Engineer: The target is the ribosomal processing cysteine protease Prp from Mycoplasmoides pneumoniae: MIKLTVSHHKLTASGHALFAKKGQDIVCAAVSGIIFGALPWFETNSIAVQEDATVPSLSLELVQPTAKLITGLSVVIMQLKTLAHSYPQFISFEDQRKDE

The starting nanobody is: EVQLVESGGGLVQPGGSLRLSCAASGFSLNTYNPIGWVRRAPGKGEELVAKIRVRLGTTSYADSVKGRFTISADISKNTAYLQMNSLRVEDTAVYYCARLRAGLGFSVGDVDYWGQGTLVTVSS

This is the structural model for those sequences.
């Protein structure tokens, strides 16, 4: 199961992408396409990307949030949320920003 | 067609060094797909020892090689490298260059293209 966690100006994708069964690869490809497809838009030094191979996880965090960068990240988050609604058995989505 | 061609294997004494090369064709290494090295030791399974996402500059290593092996890439030559230092007898294996899917790609199960392999023998 892929876990997507959203916090203040930060998106974390984590979990074991074990697709031992047919068809699960398309979900992993969709999540990856949204995240990695968006990274070039954020340009040099505007977003910090961290990987942890042991969890595993990938996190994206805005370095100097501006209205433009917040909007761009919000589009990425909305795409992932929409995908998680379509594939609840493979993707969990948690929005921690609601605690504010 | 995606191809990965390894070179640089050979016989080396314990404590020695080798540098493996992986020439990639059919795609650019300057991408989010990790490229890395999987080794298969005699009588053992496959182990992903190192990977790099060249476009992000991020690397990861298996605990068994951390501090001894370094993965790198030269975009202009479309070639990845594995510098292996302080080699031990247990590093003896066939080393395969591998490209992983563009996902979160952290295991051998994520490999979508394999090279032919190059033998590394560490023996006194």
């Amino acid at each position: 199961m892929i876990k997507l966690t959203v916090s203040h100006h930060k998106l974390t994708a984590s979990g074991h992408a074990l697709f031992a069964k047919k068809g699960q690869d398309i979900v992993c490809a969709a999540v990856s396409g949204i995240i990695f497809g968006a990274l070039p838009w954020f340009e040099t030094n505007s977003i910090a990307v961290q990987e942890d191979a042991t969890v595993p996880s990938l996190s994206l965090e805005l370095v100097q949030p501006t209205a433009k960068l917040i909007t761009g990240l919000s589009v990425v988050i909305m795409q992932l949320k929409t995908l998680a609604h379509s594939y609840p058995q493979f993707i969990s989505f948690e929005d921690q920003r609601k605690d504010e | 067609e995606v191809q990965l061609v390894e070179s640089g294997g050979g016989l080396v004494q314990p404590g020695g060094s080798l540098r493996l090369s992986c020439a990639a064709s059919g795609f650019s290494l300057n991408t989010y797909n990790p490229i890395g090295w999987v080794r298969r030791a005699p009588g053992k399974g496959e182990e992903l020892v190192a990977k790099i996402r060249v476009r992000l500059g991020t690397t990861s290593y298996a605990d068994s090689v951390k501090g001894r092996f370094t993965i790198s890439a030269d975009i202009s030559k479309n070639t990845a490298y594995l510098q292996m230092n302080s080699l031990r007898v247990e590093d003896t294996a066939v080393y395969y260059c591998a490209r992983l899917r563009a996902g979160l790609g952290f295991s051998v199960g994520d490999v979508d293209y394999w090279g032919q392999g190059t033998l590394v023998t560490v023996s006194s």

Analyst: All structures and outcomes here are computed, with effects on binding judged from modelled complexes rather than measured.

Engineer: Numbering sequentially along each chain, how does the binder mutant R53K+R55K+F106L fare?

Analyst: It ranks worse than the start. Originally, Arg53 in CDR2 forms a salt bridge with target Glu51, Arg55 grazes target Pro40, and Phe106 in CDR3 rests on target Ala53 and Pro56. The mutant cannot be placed reliably, so its contacts are unknown, and no single swap takes the blame.

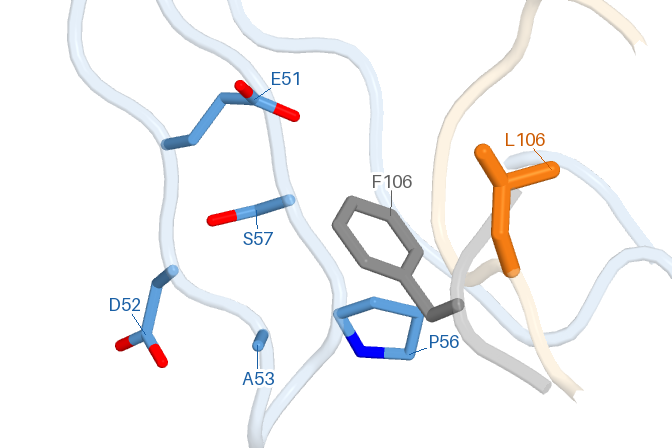
F106L is laid onto the earlier design's pose near target Ala53 and Pro56, with the old side chain gray, the new one orange and target residues blue. The close-ups each come from a single predicted structure, whose polar contacts are dashed; the text follows the consensus of the predictions, so the two can differ.

Engineer: What about Y32F+R53N+A102L?

Analyst: This combination is predicted to be deleterious. Tyr32 in CDR1 normally lies against the target's helical Phe36, Leu39 and Pro40, while Ala102 in CDR3 hardly reaches target Ser32 and Phe36. Asn53 gives up the charge facing target Glu51, a possible cause, but there is no dependable pose to inspect.

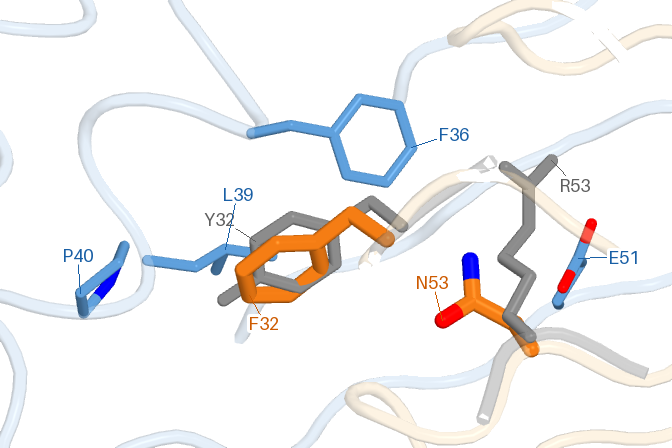
Y32F+R53N is shown with target Phe36, Leu39, Pro40 and Glu51.

Engineer: And R53T alone?

Analyst: It ranks far lower than the start. Arg53 both leans on target Glu51 and pairs with its charge. Threonine is short and uncharged, so it probably does neither, though the mutant's placement is uncertain.

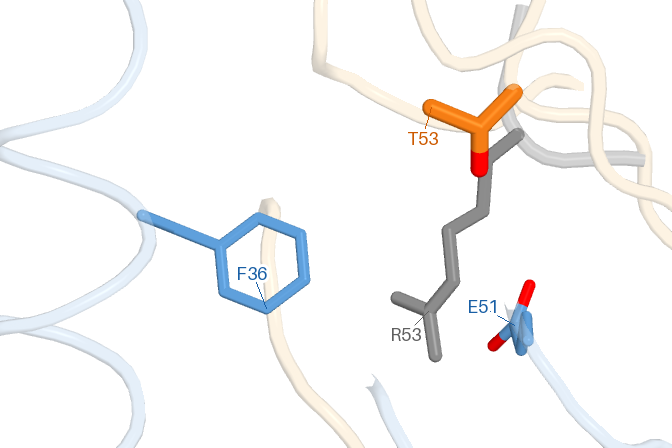
R53T is shown beside target Phe36 and Glu51.

Engineer: How does R53N do by itself?

Analyst: It also ranks far worse, again without a trustworthy pose. Asparagine can form hydrogen bonds, but polarity alone apparently cannot replace arginine's reach and charge opposite target Glu51. The start remains the best design so far.

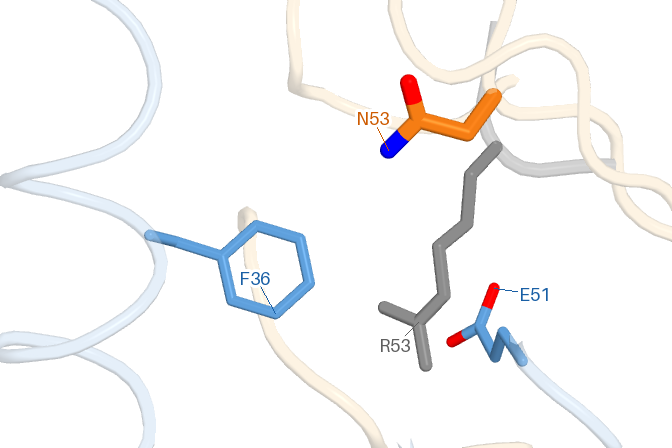
R53N is shown beside target Phe36 and Glu51.

Engineer: What does A102I do?

Analyst: It is predicted to be beneficial and is carried forward. Where alanine only skims the target helix, isoleucine settles against target Phe36, plausibly burying more of that hydrophobic ring. The pose also shifts: binder Leu56 gains target Leu39, and binder Phe106 leaves target Pro56. The benefit may therefore extend beyond the swapped residue.

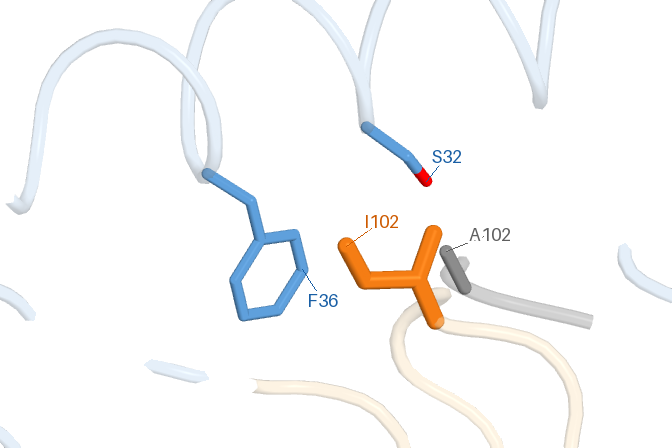
A102I appears with target Ser32 and Phe36.

Engineer: On that background, what about L56F+I102F+G109E?

Analyst: The mutant ranks lower. Leu56 in CDR2 spans target Leu39 and Val49, whereas Phe56 keeps only Leu39. Phe102 still meets target Phe36, and Glu109 brushes target Leu18 where glycine had no lasting contact. Elsewhere, binder Tyr32 loses target Phe36 and Leu39, and binder Thr58 loses its hydrogen bond to target Glu51. The added bulk may disturb the wider fit.

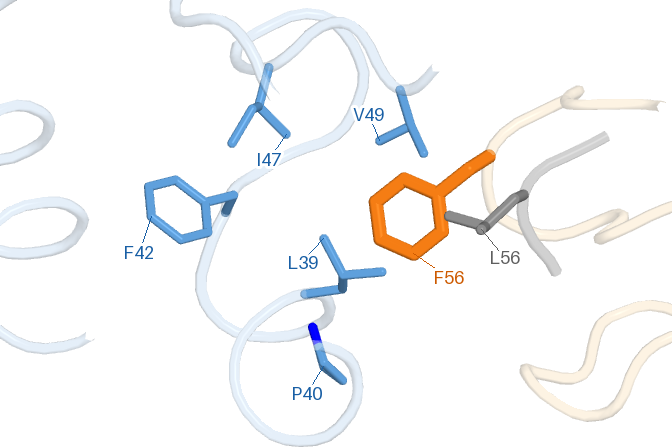
L56F appears with target residues including Leu39 and Val49.

Engineer: Where does K51Y+R53N+G103I land?

Analyst: It ranks far worse than the best design so far. Binder Lys51 and Arg53 each form a salt bridge with target Glu51, and both charges are removed. Gly103, lightly touching target Ser32 and Phe36, also gains a branched side chain. Charge loss is a likely contributor, but no reliable pose emerges to support that.

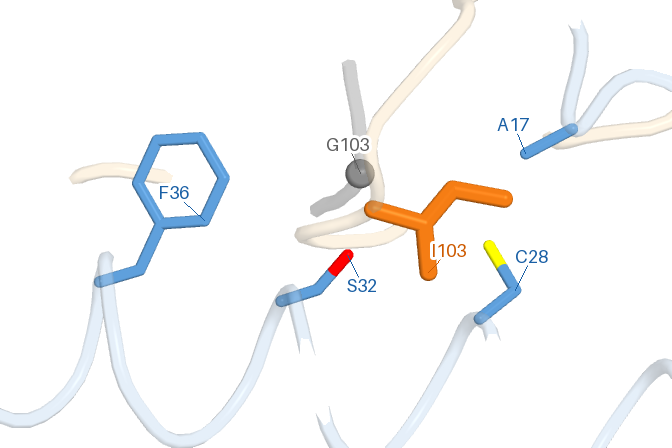
G103I is drawn with target Ala17, Cys28, Ser32 and Phe36.

Engineer: And K51R+V54T+L104W?

Analyst: It ranks higher, and all three swaps are kept. Arg51 preserves the salt bridge to target Glu51, and binder position 54 makes no consistent contact either way. In CDR3, Leu104 touches target Ala13, Leu18, Phe36 and Leu58. Trp104 keeps Ala13 and Leu58, trades the others for target Ile2, Ser14, Val31, Pro56 and Ser57, and hydrogen-bonds to the backbone of target Gly15. Binder Arg53 loses its packing against Glu51 but keeps the salt bridge. Tryptophan's broad ring and NH donor seem well suited here, although this mutant does not isolate their effect.

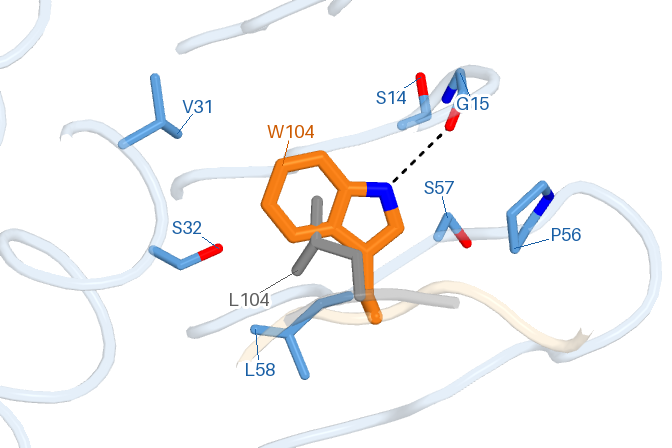
L104W is drawn with target residues including Ser14, Gly15, Val31, Pro56 and Leu58.

Engineer: What happens with I102L?

Analyst: It ranks better and becomes the best design so far. In this background, both residues touch target Phe36 and hydrogen-bond through their backbone to target Ser32, but leucine also nestles against Ser32. The two are the same size, so branching farther from the backbone probably fits this helix better.

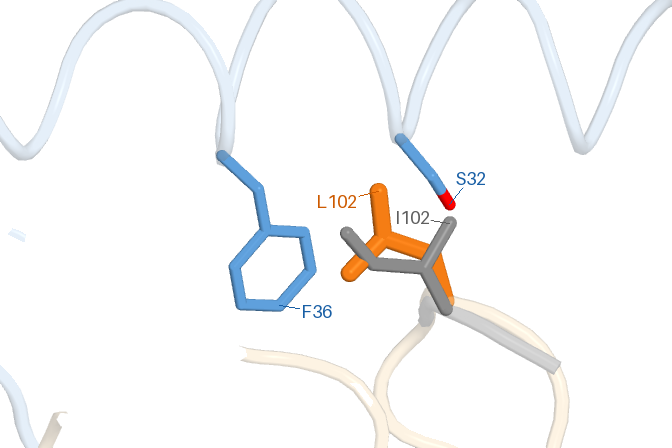
I102L is shown next to target Ser32 and Phe36.

Engineer: How about W104F?

Analyst: That swap is predicted to be deleterious. Phenylalanine retains target Ala13, Pro56 and Leu58 but loses Ile2, Ser14, Val31 and Ser57, along with the hydrogen bond to Gly15. Its ring is smaller and has no donor, which suggests that this site rewards more than aromatic character. Trp104 stays.

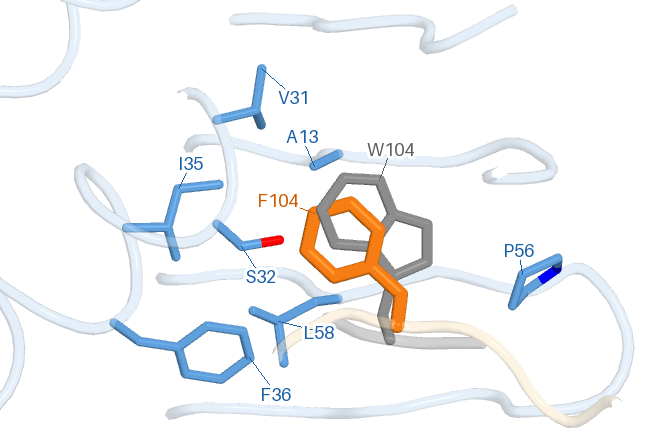
W104F appears among target residues including Ala13, Val31, Pro56 and Leu58.

Engineer: What is the effect of Y32H?

Analyst: It ranks lower. Histidine keeps target Phe36 and Leu39 but gives up tyrosine's contact with Pro40. A smaller, more polar ring is probably a poorer cover for this hydrophobic face of the helix.

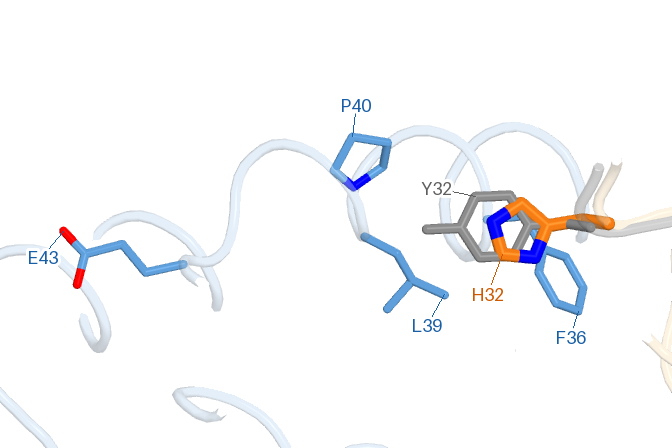
Y32H is drawn with target Phe36, Leu39, Pro40 and Glu43.

Engineer: And L102F?

Analyst: This one ranks far worse. Phenylalanine still meets target Phe36, but both the packing and the backbone hydrogen bond with target Ser32 disappear. Neighbouring binder Arg101 also loses target Phe19. The rigid ring may be too bulky for CDR3 to sit closely against the helix.

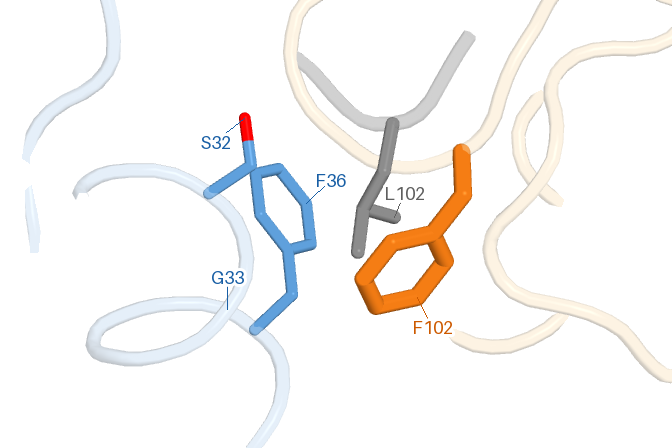
L102F is shown with target Ser32, Gly33 and Phe36.

Engineer: How does Y32F do on its own?

Analyst: It is predicted to be neutral, so Tyr32 is retained. Phenylalanine covers target Phe36, Leu39 and Pro40 just as tyrosine does. The ring appears to do the work, with little contribution from the hydroxyl.

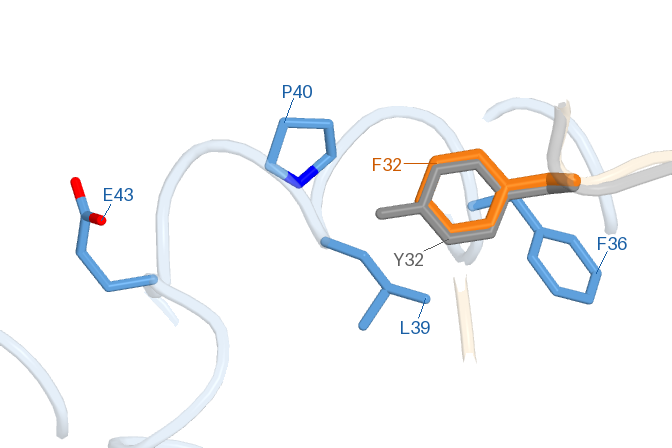
Y32F appears beside target Phe36, Leu39, Pro40 and Glu43.

Engineer: What about Y32L+R53N+T58K?

Analyst: The combination ranks worse. Leu32 holds target Phe36 and Pro40 but loses Leu39. Asn53 only grazes target Glu51, lacking arginine's salt bridge and Phe36 contact. Lys58 exchanges threonine's hydrogen bond to Glu51 for glancing contact with target Val49, Gln50 and Glu51. Meanwhile, binder Arg51 gains target Ala53, and binder Trp104 loses target Ser14. The thinner network around Glu51 plausibly matters, but the swaps' effects cannot be separated.

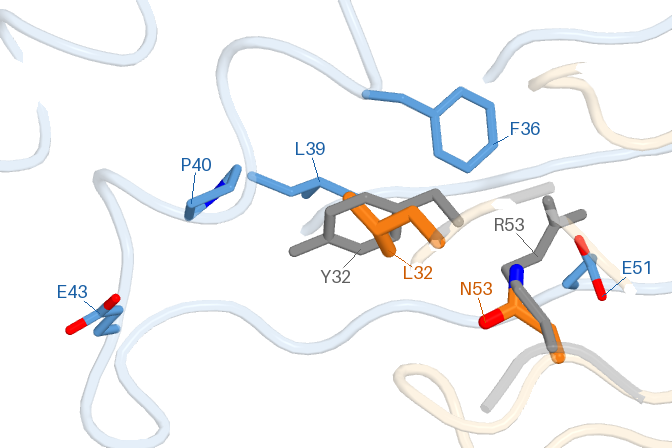
Y32L+R53N is drawn with target residues including Phe36, Leu39, Pro40 and Glu51.

Engineer: How does R53K+L102M+W104I compare?

Analyst: It ranks far lower than the best design so far. Lys53 keeps the salt bridge and lies against target Glu51, but leaves target Phe36. Met102 retains Phe36 and the backbone hydrogen bond to target Ser32 while losing the packing there. Of tryptophan's partners, Ile104 reaches only target Leu58, and binder Arg101 loses target Phe19. The loss at binder position 104 is the most conspicuous, though all three swaps may contribute.

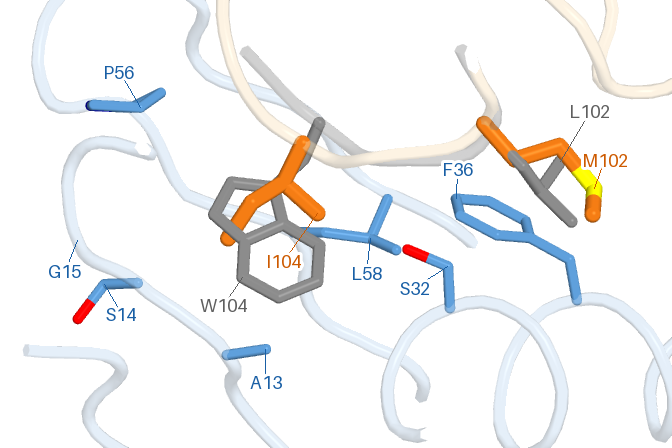
L102M+W104I is shown with target residues including Ala13, Gly15, Ser32, Phe36 and Leu58.

Engineer: And G103I alone?

Analyst: It is predicted to be deleterious. Like glycine, isoleucine only skims target Ser32 and Phe36, adding a faint touch on Cys28. Binder Arg53 regains packing against target Glu51, binder Trp104 trades target Ser14 for Ser32, and binder Phe106 loses target Ala53. These mixed changes do not clearly explain the result; the loop may need glycine's flexibility.

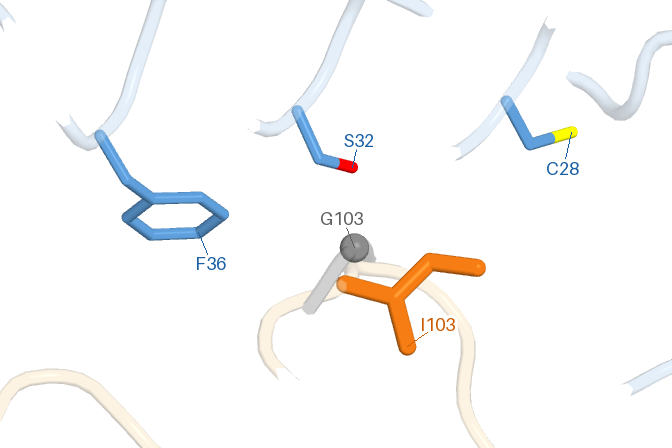
G103I appears with target Cys28, Ser32 and Phe36.

Engineer: Which design is best overall?

Analyst: The one carrying K51R+V54T+A102L+L104W, which ranks far better than the start and has a confidently predicted interface: EVQLVESGGGLVQPGGSLRLSCAASGFSLNTYNPIGWVRRAPGKGEELVARIRTRLGTTSYADSVKGRFTISADISKNTAYLQMNSLRVEDTAVYYCARLRLGWGFSVGDVDYWGQGTLVTVSS

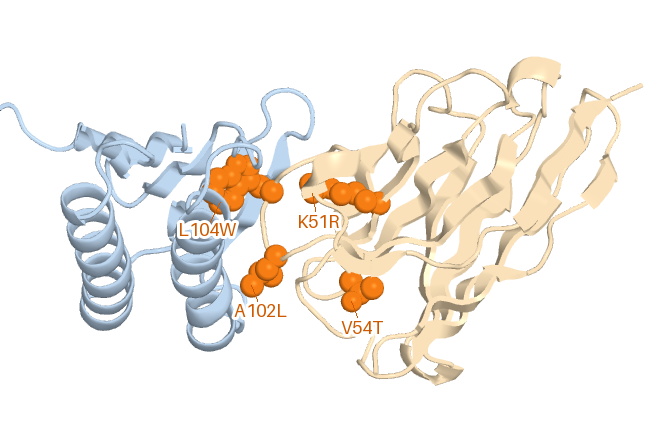
The whole final complex shows the target in pale blue, the binder in pale orange and the side chains that differ from the start as orange spheres.

Engineer: What does this target want from a binder?

Analyst: In CDR3, the predictions favor tryptophan at 104, reaching the target strands around Ala13 and Leu58 and hydrogen-bonding to Gly15. They prefer leucine at 102 against target Ser32 and Phe36, with glycine at 103. Binder Arg101 and Phe106 add contacts with target Phe19 and Ala53, respectively.

In CDR2, they favor surrounding target Glu51 with a positive charge at binder position 51, arginine at 53 and a hydrogen bond from Thr58, while Leu56 covers target Leu39 and Val49. In CDR1, either tyrosine or phenylalanine at 32 suits target Phe36, Leu39 and Pro40.

On the binder, they most clearly disfavor short, uncharged residues at 53 and phenylalanine at 102, followed by a smaller side chain at 104, histidine at 32 and isoleucine at 103.